Fitting a minibinder to a Flavobacterium peptidase domain

A protein surface made of strands and loops poses several chemical problems at once. Exposed backbone needs hydrogen-bond partners, nonpolar side chains need cover from water, and charged groups need either water or a countercharge. An 88-residue minibinder faced this mixture on its target, the peptidase S24/S26A/S26B/S26C domain-containing protein from Flavobacterium sp. HTF. All structures and binding effects described here were computed, not measured in a laboratory.

The target sequence, possibly one domain of the full protein: MQPILRSGDIVVYKKTNNPAFNIIWGEMYLIYVYNDGNEFFLTRFLMKSERESYVRFVSQNPSHQTLEFPVSSIKALALVKASVKINSQF

The starting binder sequence: GFSPNYYGNDPNLVSEEVLRAVLRIADRLVRRFPGGRIQRATETYTDSDGRTYTLTFIVYYDEDGRLVVLADVESKDLEPVVIEIFVN

In silico complex, binder last:
């Protein structure tokens, strides 16, 4: 019995060890942020900030403003490695 | 069944068997998702070779309003991966 979950985009990431020290600037990441009791799951380019110990989170979607968070608020980080397409079997 | 085709820099990061298991569990979670809040679930899975996985699922709406399932796939001696599934 097959699930009815829609065949859609699936993206596979590798988790980044020690995010504060291993950001590849300019790359797109899946990011888990925890800041001031709020958690966010974001997909953003990570860029250097003018603010000490902060990171700029730049969206591919121009309607989303650039965010900045302390690097310490990045609880998990994963770099895009692959996409997967699922073929129907019928 | 599903027949996954991988694309990208590192296409064989997760076995077809594990991906199929992830998708089955994700489908169940999506069907039961109450909406509005981040929901978490943890499952264990044992593959046909006897390897065990800890699968941690997070279901939420992203910045663009898409329903997303994240599956954090961990197993002893394997590189940990996260699978992002867009449900729209």
């Amino acid at each position: 019995m097959q699930p009815i979950l829609r065949s859609g985009d699936i993206v596979v990431y590798k988790k980044t060890n020690n995010p504060a020290f291993n950001i590849i600037w300019g790359e797109m990441y899946l990011i888990y942020v925890y800041n001031d009791g709020n958690e966010f799951f974001l997909t953003r380019f990570l860029m250097k900030s003018e603010r000490e110990s902060y990171v700029r989170f730049v969206s591919q979607n121009p309607s989303h403003q650039t965010l900045e968070f302390p690097v310490s608020s990045i609880k998990a980080l994963a770099l895009v490695k692959a996409s997967v397409k699922i073929n129907s079997q019928f | 069944g599903f027949s996954p085709n991988y694309y990208g820099n590192d296409p064989n990061l997760v076995s077809e068997e594990v991906l199929r298991a992830v998708l089955r569990i994700a489908d169940r979670l999506v069907r039961r998702f109450p909406g509005g809040r981040i929901q978490r679930a943890t499952e264990t899975y044992t593959d046909s070779d006897g390897r065990t996985y800890t699968l941690t699922f997070i279901v939420y709406y992203d910045e663009d309003g898409r329903l997303v399932v994240l599956a954090d796939v961990e197993s002893k001696d394997l590189e940990p991966v996260v699978i992002e599934i867009f449900v729209n």

Each variant carried one edit to the parent, meaning the best design up to that point, and was compared with it. An edit was carried forward only if it improved the prediction.

The first variant changed binder valine 82 to serine. In the binder's fifth strand, Val82 paired its backbone with target Tyr13 and rested its side chain against target Lys15 and Leu30. Predicted affinity fell sharply relative to the parent. Ser82 kept the backbone bond but lost the packing, and the salt bridge from binder Glu74 to target Lys15 also disappeared. A small polar side chain was probably poor cover for a leucine and the hydrocarbon stem of a lysine.

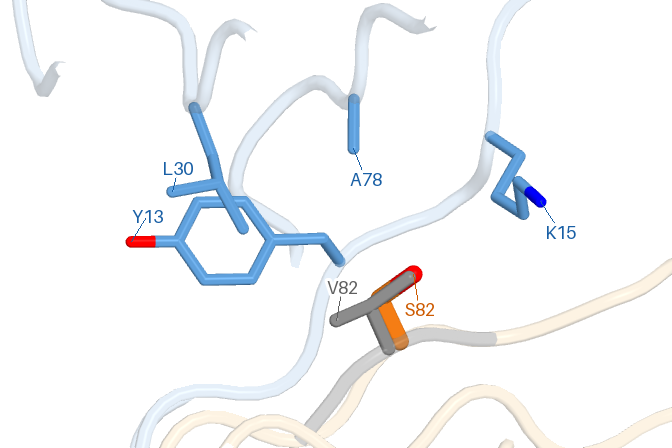
Binder valine 82 to serine, with the old side chain gray, the new one orange, and target Tyr13, Lys15, Leu30 and Ala78 blue. The close-ups each come from a single predicted structure, whose polar contacts are dashed; the text goes by what most predictions agree on, which may be fewer bonds.

In a loop near the binder's amino terminus, serine 3 was changed to asparagine. Ser3 shared a backbone hydrogen bond with target Asn87. The model said the edit left the interface about as strong as before, and the parent was retained. Asn3 preserved the bond and added packing against Asn87. A backbone interaction can be supplied by either residue, which may explain the tolerance.

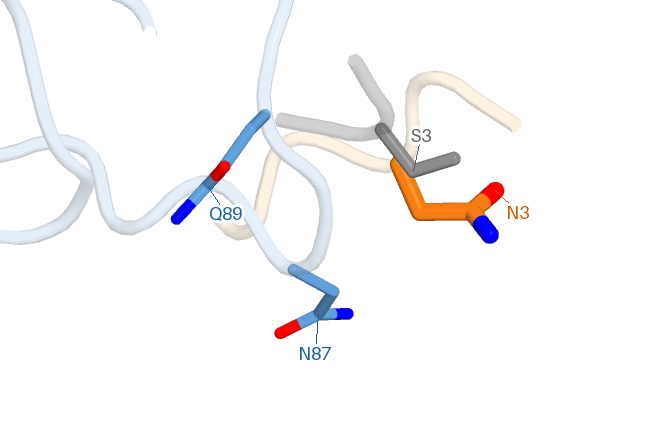
Binder serine 3 to asparagine, beside target Asn87 and Gln89.

The next edit was arginine 20 to serine, in the binder's first helix, where Arg20 had no lasting contact with the target. Swapping in serine left a weaker predicted binder. Ser20 made no lasting contact either, but binder Phe2, Ser3 and Tyr7 lost contacts with target Ile86, Asn87 and Lys85, respectively. The effect seemed indirect, since nothing at position 20 explained it.

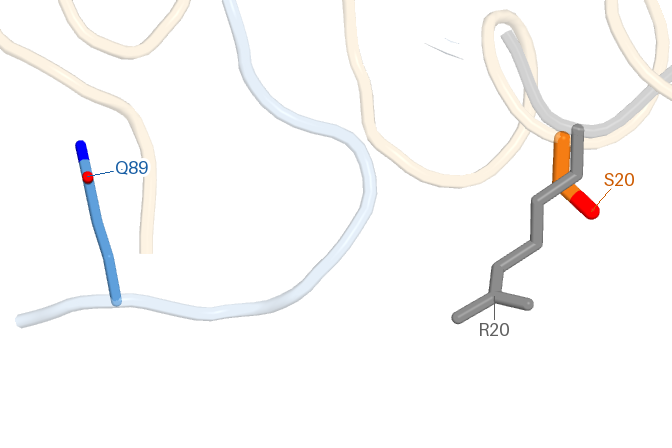
Binder arginine 20 to serine, with target Gln89.

Another variant changed binder glutamate 84 to tryptophan. From the fifth strand, Glu84 paired with the backbone of target Val11, and it both hydrogen-bonded to and lay against target Tyr13. As modelled, this was a large loss for binding. The prediction gave no reliable placement for Trp84, so its contacts could not be read. The bulky indole may not have fitted where a slimmer polar group had been.

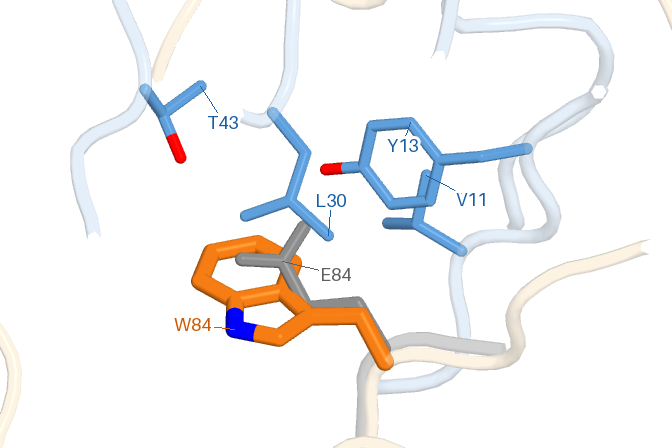
Binder glutamate 84 to tryptophan, among target Val11, Tyr13, Leu30 and Thr43.

In the binder's fourth strand, aspartate 72 was changed to phenylalanine. Asp72 sat against target Lys15 and formed a salt bridge with it. For this variant, computed affinity dropped far below that of the parent. The new geometry was too uncertain to describe, but replacing the lysine's countercharge with a large neutral ring was a plausible cause.

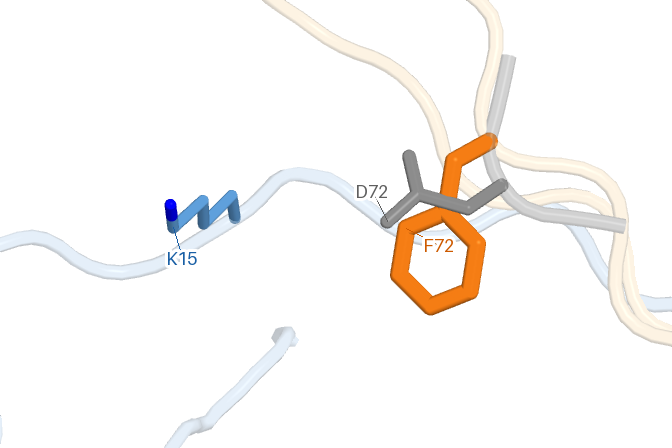
Binder aspartate 72 to phenylalanine, with target Lys15.

Along the same binder strand came glutamate 74 to aspartate. Glu74 also formed a salt bridge with target Lys15. The model indicated that the edit weakened the interface. Asp74 had no steady partner, and although some contacts appeared elsewhere, binder Ser3 and Asn5 lost their backbone pairing with the target. Aspartate carries the same charge on a chain one methylene shorter, so reach was probably the problem.

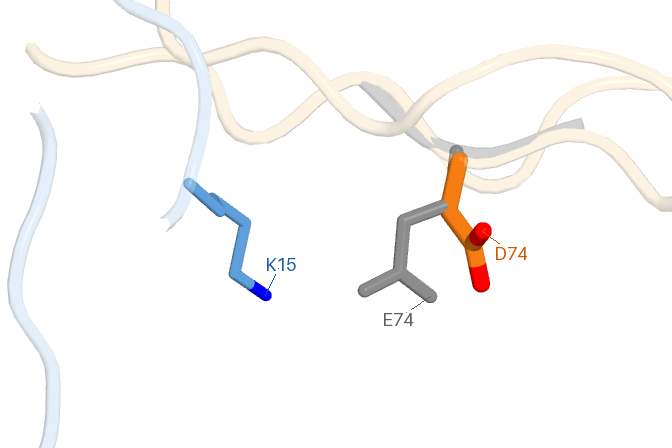
Binder glutamate 74 to aspartate, with target Lys15.

The following variant changed lysine 76 to glutamate, at a binder loop position that did not consistently touch the target. Reversing this charge was predicted to leave a weaker binder. Glu76 found no partner, while binder Ser3 lost its backbone bond to target Asn87 and binder Tyr7 its packing against target Lys85. These distant changes offered no clear explanation.

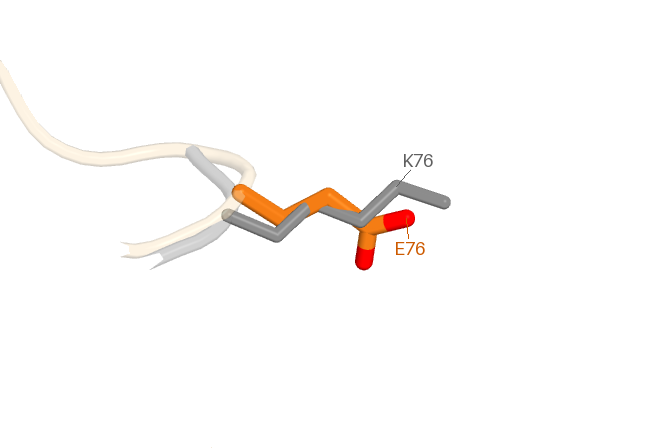
Binder lysine 76 to glutamate, with no target residue near enough to draw.

Binder valine 82 was then changed to glutamate, again replacing the residue that paired with target Tyr13 and covered target Lys15 and Leu30. By the prediction, this was a loss for binding. Glu82 kept the backbone bond, touched target Tyr13, Lys15 and Ala78, and made a salt bridge to Lys15. However, it gave up Leu30, and binder Asp72 stopped packing against Lys15. Both replacements for Val82 thus lost Leu30, suggesting that this nonpolar contact mattered. Glutamate's added interactions may have made its setback smaller than serine's.

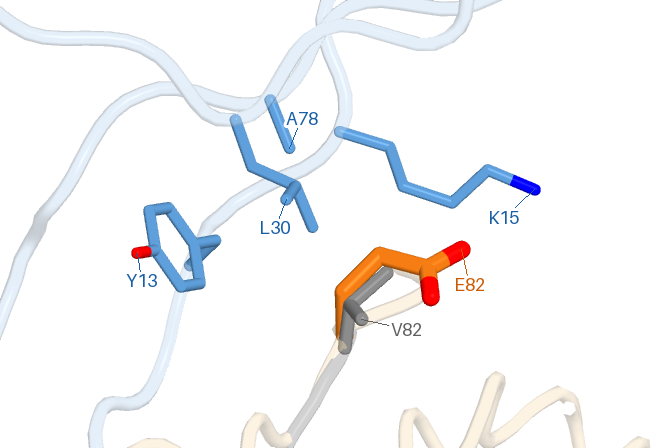
Binder valine 82 to glutamate, among target Tyr13, Lys15, Leu30 and Ala78.

In a binder loop, aspartate 64 was changed to phenylalanine. Asp64 hydrogen-bonded to Asn61 and His64 in a loop of the target. Predicted affinity declined relative to the parent. Phe64 leaned against target His64 but made neither hydrogen bond. Ring packing apparently could not replace what the carboxylate had offered this polar patch.

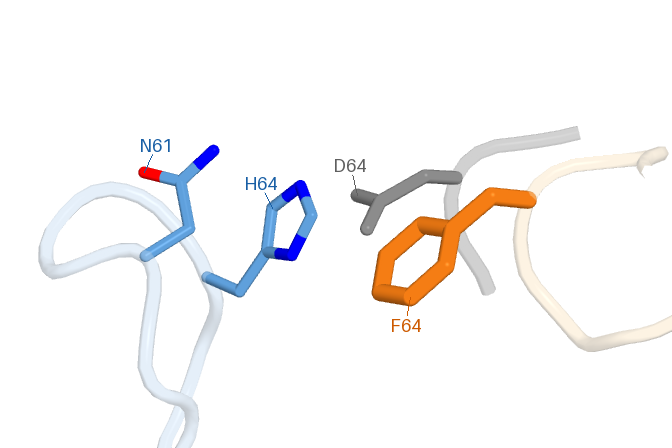
Binder aspartate 64 to phenylalanine, beside target Asn61 and His64.

Next came phenylalanine 2 to histidine in the binder's amino-terminal loop, where Phe2 lay against target Ile86. According to the model, the interface weakened. His2 held no steady contact, and neighboring Ser3 lost its backbone bond to target Asn87. The smaller, more polar ring was probably a poorer match for isoleucine's hydrocarbon surface.

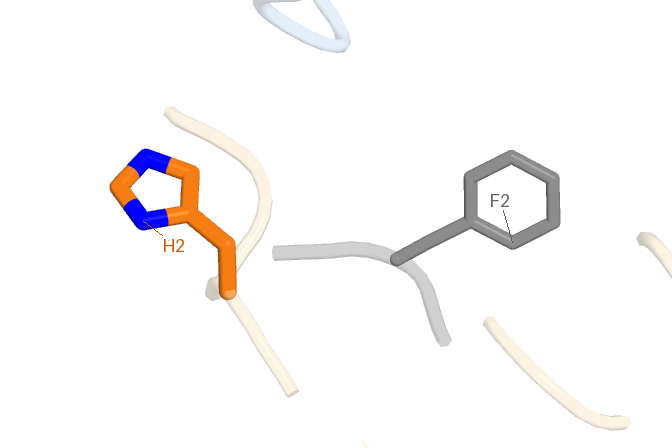
Binder phenylalanine 2 to histidine, with the old binder overlaid on the new pose and no target residue close enough to show.

Another fifth-strand edit changed binder valine 81 to lysine. Val81 only grazed target Val12 and Tyr13. With lysine swapped in, the design was expected to bind more weakly. Lys81 packed against target Lys14, and new hydrogen bonds appeared elsewhere, but binder Ser3, Asn5 and Tyr7 all lost their backbone pairing. Placing like charges together may have shifted the binder at that segment's expense.

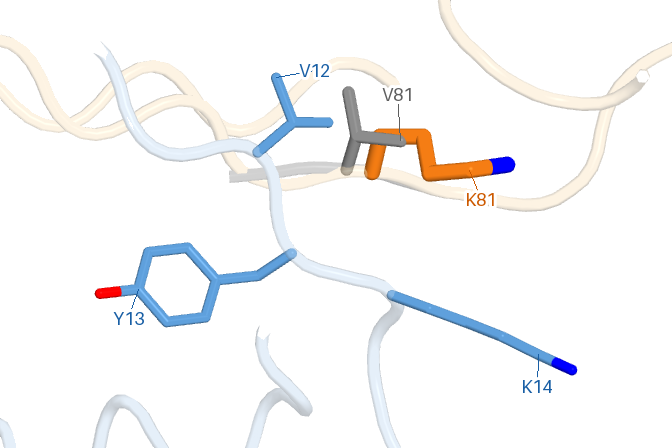
Binder valine 81 to lysine, alongside target Val12, Tyr13 and Lys14.

In the loop after the binder's first strand, aspartate 10 was changed to glutamate. Asp10 formed a salt bridge with target Lys14. In the model's view this was a gain for binding, and the variant became the parent. Glu10 packed against and formed salt bridges with both target Lys14 and Lys81, and added a backbone bond to Lys81. Binder Leu19 also met target Ile10. The extra methylene probably let the same charge serve both lysines.

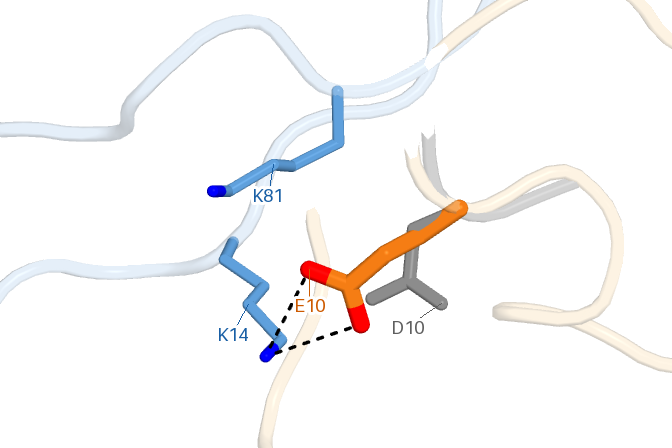
Binder aspartate 10 to glutamate, with target Lys14 and Lys81.

With Glu10 in place, binder asparagine 5 was changed to glycine. Asn5, in the first strand, shared a backbone hydrogen bond with target Lys85. Modelled affinity fell steeply from the parent's. Gly5 lost that bond, and binder Ser3, Tyr6 and Tyr7 lost their contacts with target Asn87, Val84 and Ser83. Glycine can make the same backbone bonds, but its flexibility often disfavors strands and probably loosened this whole stretch.

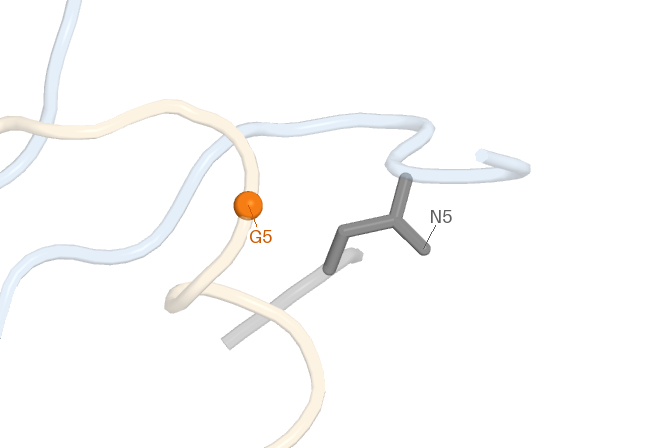
Binder asparagine 5 to glycine, with the old binder superimposed on the new pose and no target residue within drawing range.

The next variant changed binder glutamate 84 to glutamine, at the position that paired with target Val11 and bonded to and packed against target Tyr13. The model said the edit strengthened the interface, so it joined Glu10 in the parent. Gln84 kept those contacts and added a hydrogen bond to target Thr43, though binder Glu10 lost its packing against target Lys14. An amide can donate hydrogen bonds as well as accept them, and it costs less to remove from water than a carboxylate. Taken with the tryptophan result, this suggested a site suited to a slim, neutral, polar side chain.

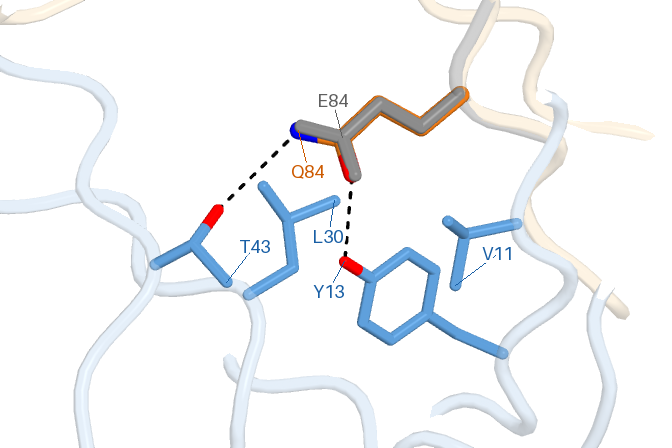
Binder glutamate 84 to glutamine, among target Val11, Tyr13, Leu30 and Thr43.

One position along the binder strand, isoleucine 85 was changed to tryptophan. Ile85 nestled against target Leu5 and Ile10. The swap left a roughly equal predicted binder and was not kept. Trp85 retained only Ile10, while binder Phe86 picked up target Leu5 and a backbone bond to target Gly8, and binder Arg66 bonded to the Leu5 backbone. Binder Asp27 and Val30, meanwhile, let go of target Ile4. The gains and losses plausibly cancelled.

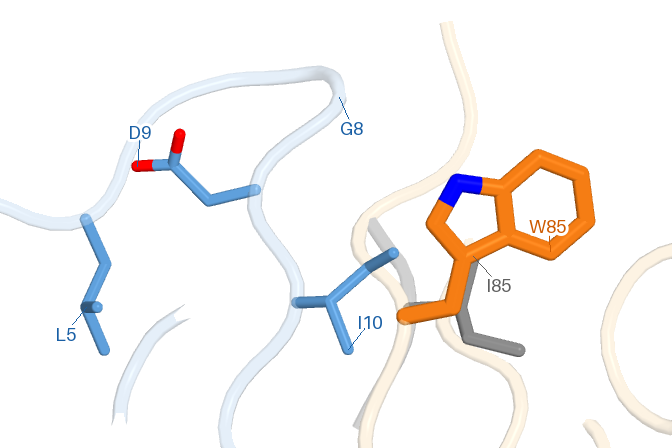
Binder isoleucine 85 to tryptophan, near target Leu5, Gly8, Asp9 and Ile10.

In the binder's first helix, aspartate 27 was changed to serine. In this parent, Asp27 touched target Pro3 and Ile4 and hydrogen-bonded to the Ile4 backbone. As computed, the edit made little difference to binding, and the parent stood. Ser27 had no lasting contact, and binder Val30 and Arg31 lost their packing against target Ile4 and Met1. These contacts with the target's amino-terminal loop apparently contributed little.

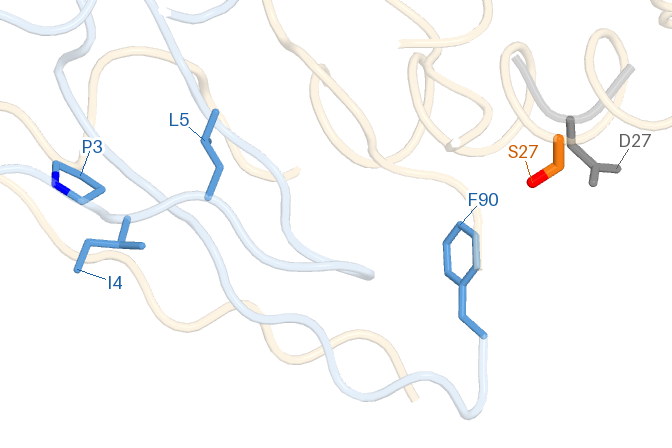
Binder aspartate 27 to serine, with target Pro3, Ile4, Leu5 and Phe90.

In the same helix, binder glutamate 16 was changed to aspartate. Glu16 had no steady partner on the target. Predicted affinity rose, and this variant became the parent. Asp16 had no steady partner either, and some contacts elsewhere vanished, including a salt bridge from binder Glu79 to target Lys14. The contacts did not explain the improvement.

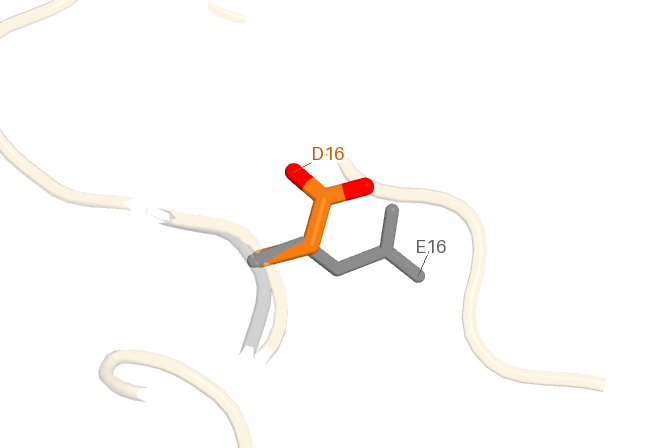
Binder glutamate 16 to aspartate, with no target residue near enough to appear.

Binder leucine 23 was then changed to alanine. Leu23 extended from the first helix to rest on target Ile10. The model reported a weaker interface. Ala23 no longer held that contact, although binder Leu19 now touched Ile10. A lone methyl group was probably too short to cover the isoleucine, and the neighboring leucine apparently did not make up the difference.

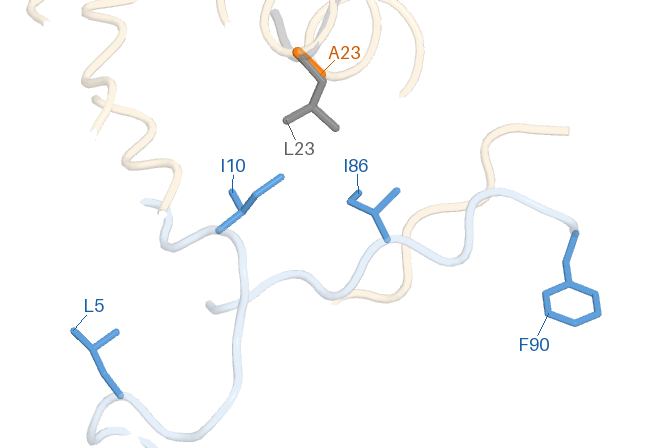
Binder leucine 23 to alanine, with target Leu5, Ile10, Ile86 and Phe90.

The best design overall combined aspartate 10 to glutamate, glutamate 84 to glutamine and glutamate 16 to aspartate. Its predicted binding was far better than the starting design's, and its interface was modelled with confidence.

Its sequence was: GFSPNYYGNEPNLVSDEVLRAVLRIADRLVRRFPGGRIQRATETYTDSDGRTYTLTFIVYYDEDGRLVVLADVESKDLEPVVIQIFVN

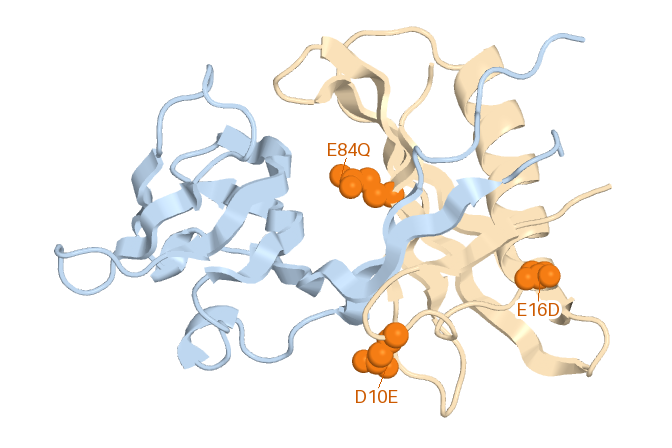
The whole final complex, with the target pale blue, the binder pale orange, and side chains that differ from the start as orange spheres.

The predictions favored a binder that paired its backbone with two stretches of the target: binder Pro80, Val82, Gln84 and Phe86 along target Asp9 to Lys15, and binder Asn5, Tyr7, Asn9 and Glu10 along target Lys81 to Lys85. Around that frame they favored nonpolar cover, with binder Val82 on target Leu30, Leu23 on Ile10, and Phe2 on Ile86. Binder Ile38, Ile58, Tyr60 and Leu70 also surrounded target Phe41, though no variant tested them.

Among polar groups, the predictions preferred binder acids that could reach their partners: glutamate at 10 for target Lys14 and Lys81, aspartate at 72 and glutamate at 74 for target Lys15, and aspartate at 64 for target Asn61 and His64. They also preferred a neutral amide at binder position 84, beside target Tyr13 and Thr43, and, for unclear reasons, aspartate at 16. Binder positions 3, 27 and 85 tolerated the edits tried. The modelled results argued against glycine in the first strand, aromatic rings in place of the acids at 64, 72 and 84, a lysine beside target Lys14, and smaller or more polar residues at 2, 23 and 82. They also warned against assuming that positions without steady target contact, such as 20 and 76, were free to change.